Scientist: The target is a P27 family phage terminase small subunit from Negativicutes, possibly just one domain: MTKKEQARTALKQQYVDDLTPLLDTTTDAQRKCVLRILIDKIAYLTVYLEELQKDTLKTGVVVKYDNGGGQTGLRIHPAAQVYTQYSKTLNAALKQLQSFLPADTSTPDALTDFLGTHTVTKKK

The starting minibinder is: SPLSSPAGKEAVAERAQELFSELHRRMEAAEAEAGEEDPYRAAMEVYYDFLESPDGQELLRDMEEAFRDDPLMQGFVSMFRQ

Here is the predicted structure of the unmutated complex.
């Protein structure tokens, strides 16, 4: 496992830990299971979107493509296409996470802090 | 239905957690195998392949049946059916 992979795995775990207090919003075991699945998914996607965002800023949205046969052209950077796909999936997971939180209480601090820290979680 | 009983609901929810944990590990493995070349695409291919697989489809059907009386759980399942 490379240093980059080790750092990515550690960051995923940090984001899981940051969101884990959300499990305390319910005593229902089945809802806890779903919340764990959603937290894992959100943490995973957030790390990757942040990495993709950095990569896109370094290389630009449009790059020169070369198919190996001397043909060239301009294409949208593959990372930008994946970013859009991951962002939609993250937004869906965040919507489902919020729907599982108690409607009669304010948004838990853990979620408010997470959304404020990670710009990739902000809906455009 | 036996799945909609309390024991059935518990078993289906535990199976969901197990399968999604295994899926997460497979996504990390695919990411590592791809290295710097489209690791995110490689991982997401594993994710969508699981959702289309017999095990993934059976899990989604079992969750729909077990939690038919729970609109929040139906919303969660529908997220994977787009």
């Amino acid at each position: 496992m490379t240093k980059k992979e080790q750092a990515r795995t550690a960051l995923k775990q940090q984001y899981v830990d940051d969101l884990t207090p959300l499990l305390d919003t319910t005593t229902d075991a089945q809802r806890k299971c779903v919340l764990r699945i959603l937290i894992d998914k959100i943490a995973y996607l957030t790390v990757y979107l942040e990495e993709l965002q950095k990569d896109t800023l370094k290389t630009g949205v449009v790059v020169k493509y070369d198919n190996g046969g001397g043909q060239t052209g301009l294409r949208i950077h593959p990372a930008a296409q994946v970013y859009t796909q991951y962002s939609k999936t993250l937004n869906a997971a965040l919507k489902q996470l919020q729907s599982f939180l108690p409607a009669d209480t304010s948004t838990p601090d853990a979620l408010t802090d997470f959304l404020g820290t990670h710009t990739v979680t902000k809906k455009k | 239905s036996p799945l909609s009983s309390p024991a059935g609901k518990e078993a289906v929810a535990e199976r969901a957690q197990e399968l999604f944990s295994e899926l997460h590990r497979r996504m990390e493995a695919a990411e590592a195998e791809a290295g710097e070349e489209d690791p995110y695409r490689a991982a997401m291919e594993v994710y969508y392949d699981f959702l289309e697989s017999p095990d993934g489809q059976e899990l989604l059907r079992d969750m729909e049946e077990a939690f038919r009386d729970d609109p929040l759980m139906q919303g969660f399942v529908s997220m994977f059916r787009q």

Where do they meet?

Colleague: Along target helices bearing nonpolar V34, I37, L38 and F100, aromatic Y44, Y48 and Y86, and charged R8, K12, R31 and K41. All structures and effects on binding here are computed, not measured. Swapped residues are the binder's, and those they touch are the target's.

Scientist: The first trial is E10D/R41T/F76Y. E10 grazes Q30 and R41 grazes Y86, while F76 lies against V34, I37, L38 and F100.

Colleague: It is expected to hurt, and no reliable pose emerges. Tyrosine's hydroxyl may suit that greasy patch poorly, though the other swaps could contribute.

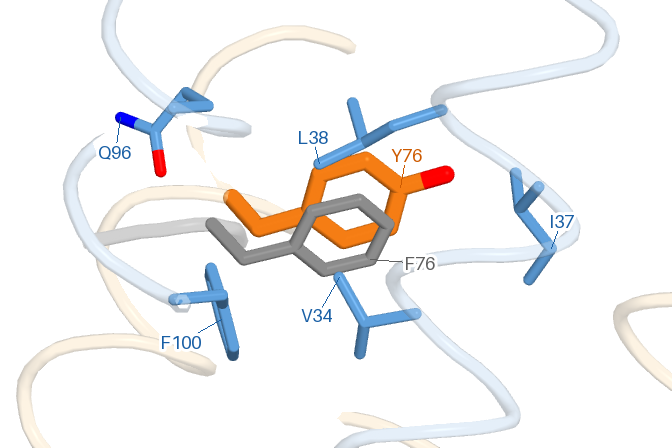
F76Y near V34, I37, L38 and F100, with the old side chain gray, the new orange and target residues blue. The close-ups each come from a single predicted structure, whose polar contacts are dashed; some don't hold up in repeat predictions, and the text doesn't count them.

Scientist: What about M27G/A32G/D38I? M27 rests on Y44, A32 skims E5, and D38 has no lasting contact.

Colleague: The modelled interface deteriorates, leaving the placement uncertain. Glycines remove packing surface and probably loosen helix 1.

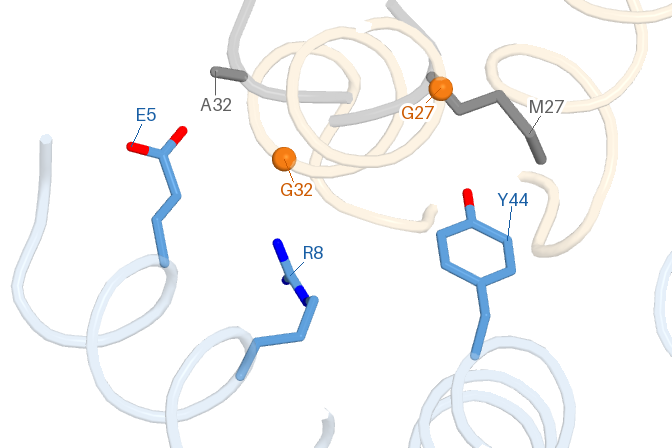
M27G/A32G overlaid on the earlier pose, near E5, R8 and Y44.

Scientist: And F20D/D70G/L72F? F20 covers I37, D70 forms a salt bridge with R31, and L72 meets S99 and F100.

Colleague: Predicted to be damaging, with no dependable pose. Aspartate is a poor partner for isoleucine, and glycine cannot pair with arginine, so either could matter.

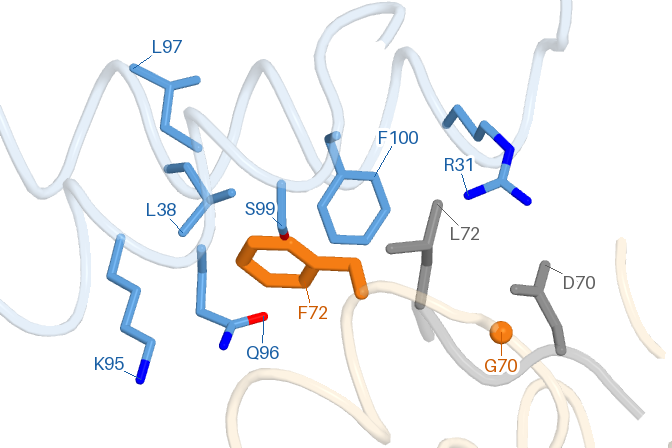
L72F/D70G overlaid on the earlier pose, near R31, S99 and F100.

Scientist: Next is H24M/A32V. H24 only brushes D40, as A32 does E5.

Colleague: The modelled interface improves greatly, making this the current lead. M24 settles against D40 and Y44, and V32 against E5. Flexible methionine and bulkier valine plausibly fill gaps, though their contributions can't be separated.

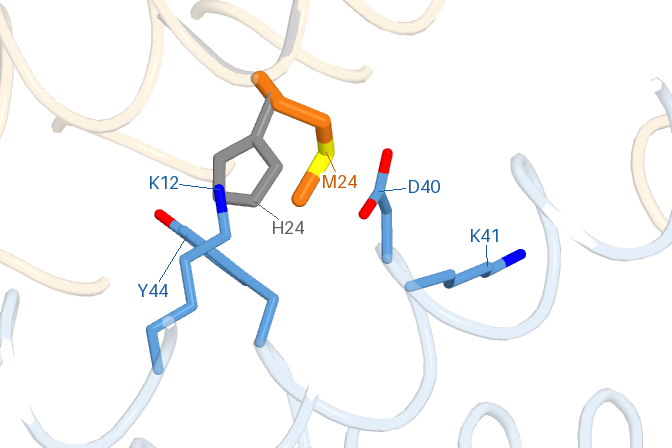
H24M near D40, K41 and Y44.

Scientist: How about K9R/Y40L/L72P? K9 grazes Q30. Y40 contacts Y48, L52 and Y86 and hydrogen-bonds to E51, while L72 touches R31, S99 and F100.

Colleague: This is expected to hurt badly. Without a trustworthy pose, the contacts can't say which swap is responsible.

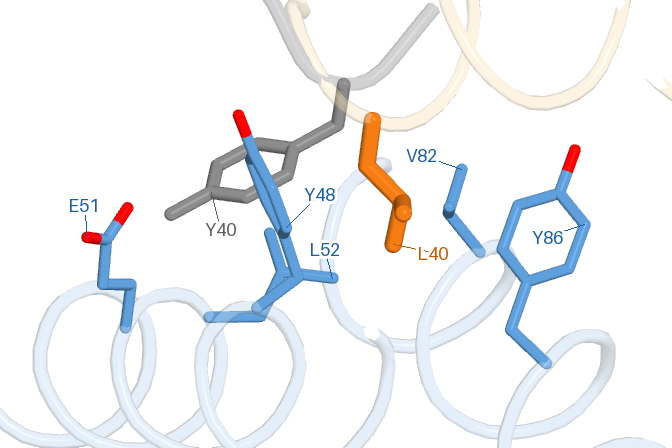
Y40L near Y48, E51, L52, V82 and Y86.

Scientist: Then K9R/E10L/L72P, with the same K9 and L72 contacts, and E10 just reaching Q30?

Colleague: That is predicted to be advantageous, and all three swaps join the current lead. R9 lies against Q30, L10 against A29 and Q30, and P72 against F100, with a backbone hydrogen bond to Q96. Proline probably fits because it sits near the start of helix 4. Comparing the last two trials suggests that L10 helps, L40 hurts in that setting, or both.

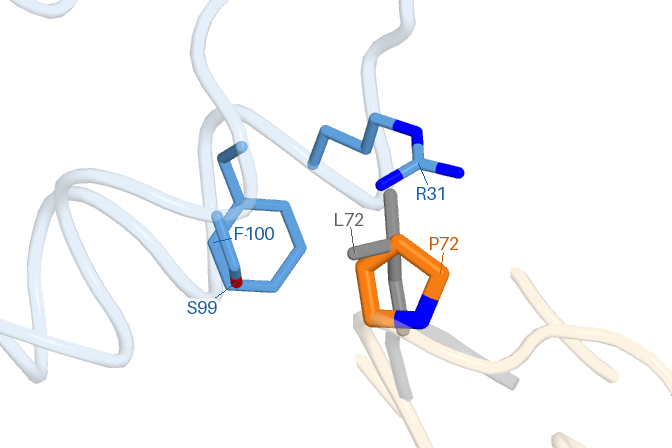
L72P near R31, S99 and F100.

Scientist: What of E14D/F80A? E14 lightly touches C33, and F80 lightly touches K41.

Colleague: The modelled interface deteriorates sharply, with no settled pose. Such faint contacts don't explain it. Perhaps F80 supports the binder's own core.

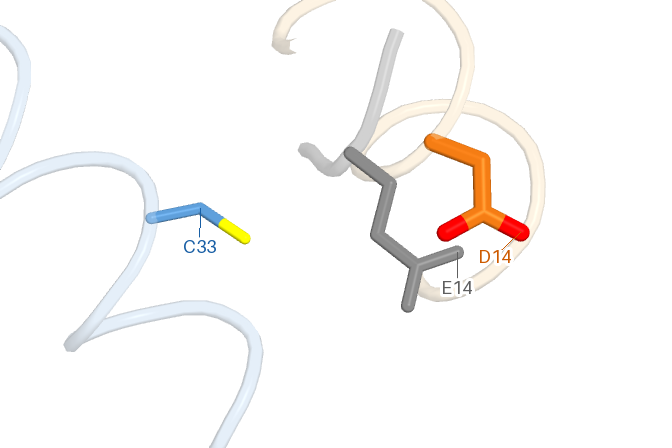
E14D overlaid on the earlier pose, near C33.

Scientist: Now F20Y/Y47M/F76W. F20 sits on I37, Y47 hydrogen-bonds to K41, and F76 occupies its nonpolar patch.

Colleague: It is predicted to be very damaging. Y20 adds contact with D40 and W76 keeps the same nonpolar neighbors, but M47 loses K41, and the binder's R9 leaves Q30. The missing hydrogen bond or crowding by larger rings could be responsible.

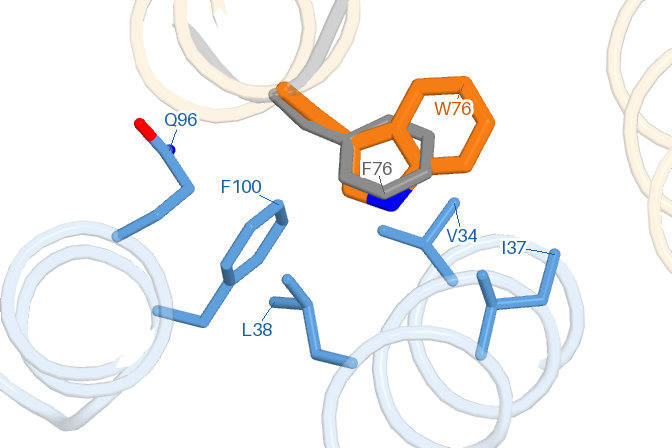
F76W near V34, I37, L38 and F100.

Scientist: And F67L/D70V? F67 skims Q30, and D70 pairs with R31.

Colleague: Expect it to hurt considerably; the pose becomes uncertain. Both trials that replace D70 fare poorly, suggesting its charge matters, although neither isolates it.

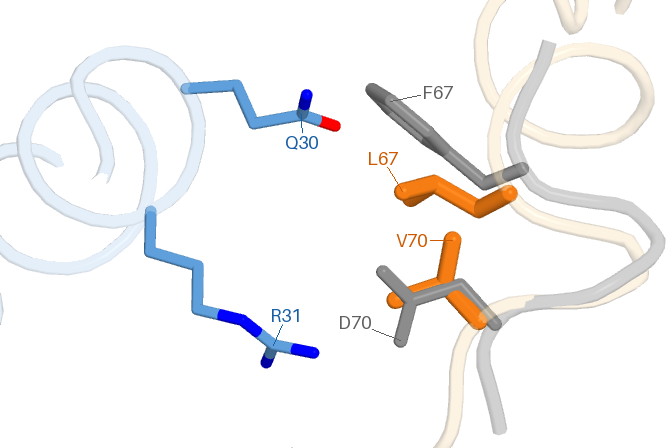
D70V/F67L overlaid on the earlier pose, near Q30 and R31.

Scientist: Consider M24H/Y40E/G75S. M24 rests on Y44, Y40 meets Y48 and hydrogen-bonds to E51, and G75 grazes Q96.

Colleague: The modelled interface deteriorates. S75 gains a hydrogen bond to Q96, but H24 trades Y44 for D40, and E40 brings its negative charge near E51. Lost packing and repulsion may outweigh the gain.

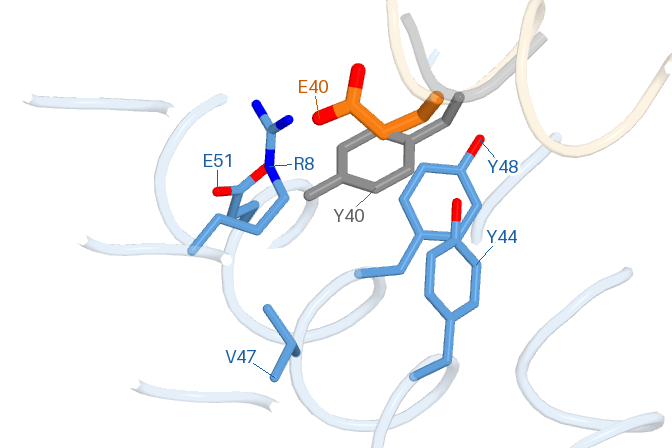
Y40E near Y44, Y48 and E51.

Scientist: What happens with A13G/E31Q? A13 nestles against Q30 and C33. E31 forms salt bridges with R8 and K12 and hydrogen-bonds to Y44.

Colleague: A large loss is predicted, with no reliable pose. Glycine may weaken the helix and a snug contact, while glutamine gives up the charge pairing. Either is possible.

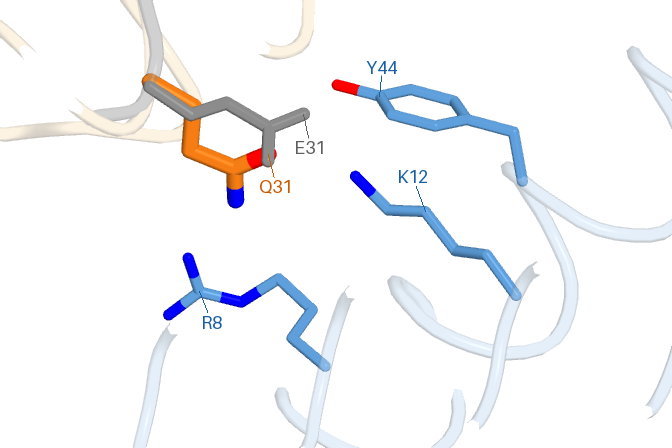
E31Q overlaid on the earlier pose, near R8, K12 and Y44.

Scientist: And R9F/F20M/M44P, where the old residues lie on Q30, I37 and Y86, respectively?

Colleague: That is expected to hurt severely, and the placement is unresolved. Proline inside helix 2 is a likely culprit, since it interrupts backbone hydrogen bonding.

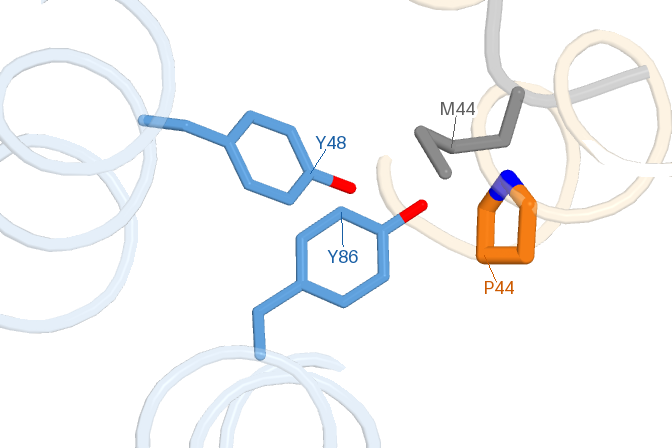
M44P near Y48 and Y86.

Scientist: How does E31V/Y40L fare? E31 pairs with R8 and K12, and Y40 contacts Y48 and E51.

Colleague: It is expected to help, and becomes the current lead. V31 sits on Y48, while L40 fits among Y48, L52, V82 and Y86, its backbone hydrogen-bonding to Y86. The binder's M24 also gains K41, and its E28 gains Y44. Nonpolar packing apparently compensates for the lost salt bridges. Y40L was in a losing combination earlier, so its value seems to depend on the accompanying swaps.

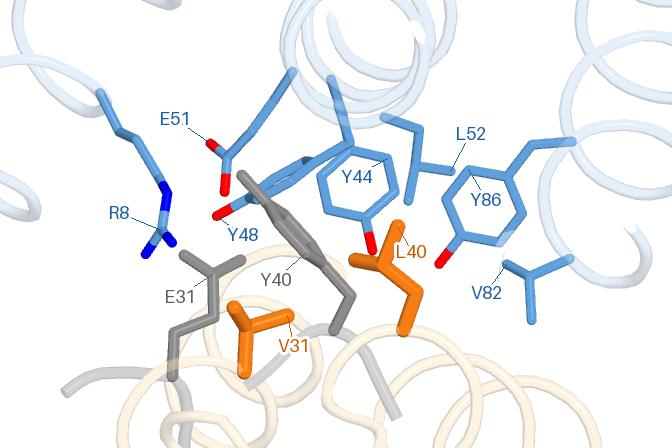
Y40L/E31V near Y48, L52, V82 and Y86.

Scientist: Next, Q17A/E36S/Y47F. Q17 spans C33, R36 and I37, E36 has no steady partner, and Y47 hydrogen-bonds to K41.

Colleague: The modelled interface deteriorates markedly. A17 reaches only C33, and F47 lacks the hydroxyl that bonded to K41. The binder's M24 and E28 lose contacts too, hinting at a wider shift.

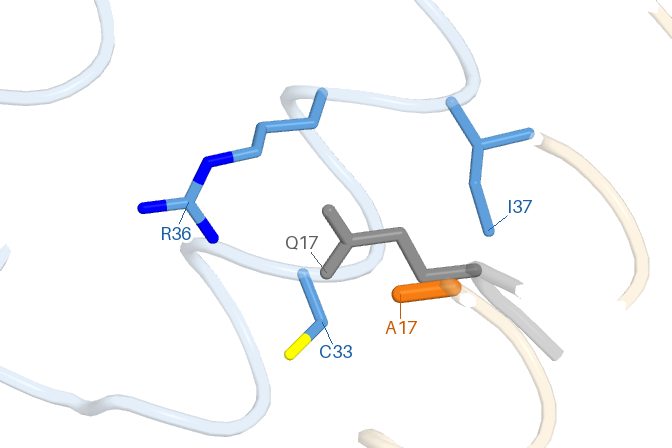
Q17A near C33, R36 and I37.

Scientist: What about L40R/F67M? L40 sits among Y48, L52, V82 and Y86, and F67 on Q30.

Colleague: Predicted to be highly damaging. R40 gains a salt bridge with D55 but no longer packs against Y86, and M67 scarcely reaches Q30. The binder's M24, P72 and M79 also lose contacts. A new charge pair apparently cannot offset that much lost packing.

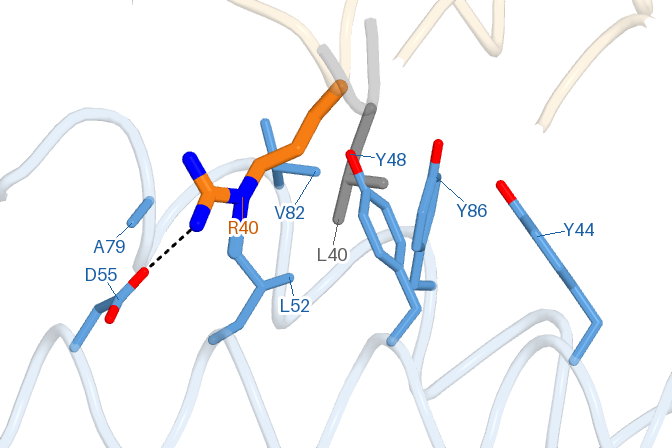
L40R near Y48, L52, D55, V82 and Y86.

Scientist: And F20I/M24Q/L40E? F20 covers I37, M24 meets K41 and Y44, and L40 has the same neighbors.

Colleague: It is predicted to be tolerated, with little net change, so the current lead stays. I20 keeps I37, Q24 makes only faint contacts, and E40 hydrogen-bonds to Y48 while touching V82 and Y86. The binder's M27, M44 and Y47 lose contacts, so the contacts don't readily explain the tie.

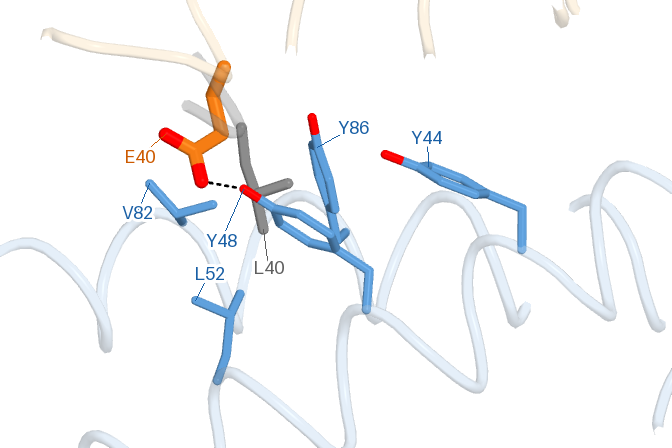
L40E near Y48, V82 and Y86.

Scientist: Then L19M/S21A, where neither residue steadily touches the target?

Colleague: These swaps are expected to be neutral and aren't kept. Neither new residue makes a lasting contact, which probably explains it.

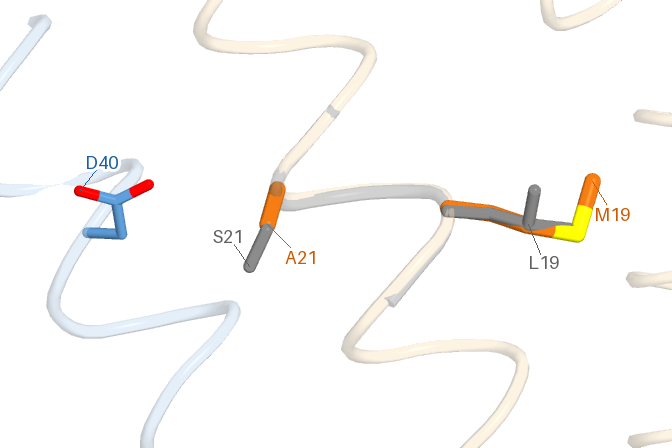
S21A/L19M with the target's D40.

Scientist: What about A13K/F20Y/Y47K? A13 lies against Q30 and C33, F20 covers I37, and Y47 bonds to K41.

Colleague: The modelled interface deteriorates greatly, with no credible pose. K13 may be too long for its space, and K47 could repel K41.

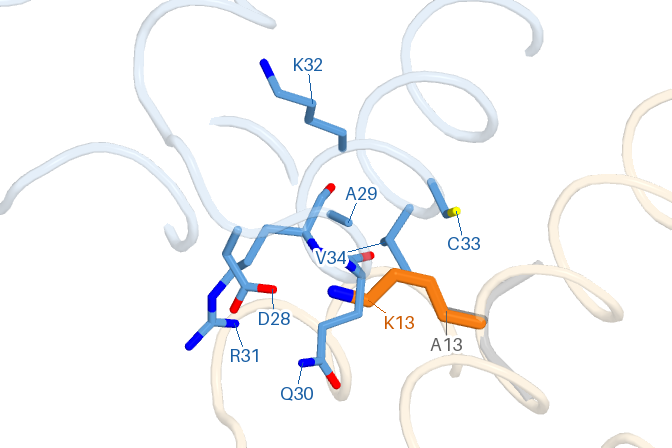
A13K overlaid on the earlier pose, near Q30 and C33.

Scientist: Which design comes out best?

Colleague: The one carrying K9R/E10L/H24M/E31V/A32V/Y40L/L72P. It is predicted to be far better than the start, with a confidently modelled interface: SPLSSPAGRLAVAERAQELFSELMRRMEAAVVEAGEEDPLRAAMEVYYDFLESPDGQELLRDMEEAFRDDPPMQGFVSMFRQ

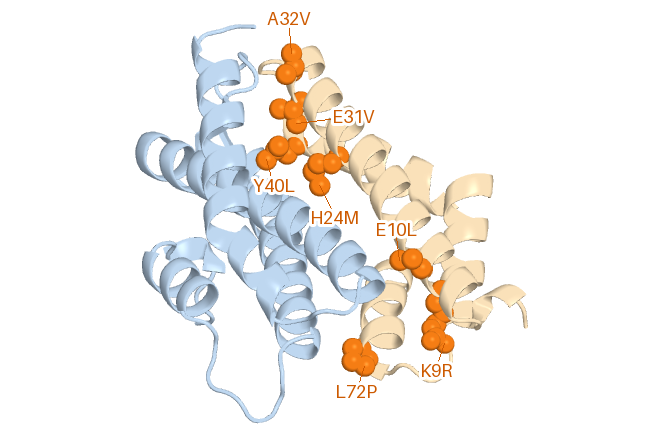
The final complex, with the target pale blue, the binder pale orange and the changed side chains as orange spheres.

Scientist: So what does this target want from a binder?

Colleague: The predictions favor broad, mostly nonpolar packing, though grouped swaps leave individual credit uncertain. On the binder, M73, F76 and M79 cover the target's V34, L38 and F100 region, and F20 covers I37, where isoleucine also seems acceptable. M24 and M27 lie on the target's Y44, and V31, L40 and M44 on the surface around Y48 and Y86. Glutamine at 24 and glutamate at 40 are tolerated in one combination.

Near the target's Q30 and C33, the predictions favor R9, L10, F67, a small A13 and the longer Q17. They also favor keeping the binder's D70 paired with R31 and its Y47 bonded to K41, although that bond is not indispensable. They disfavor combinations that put glycine or proline in mid-helix, enlarge the rings at 20 or 76, or trade packing for a single new polar contact.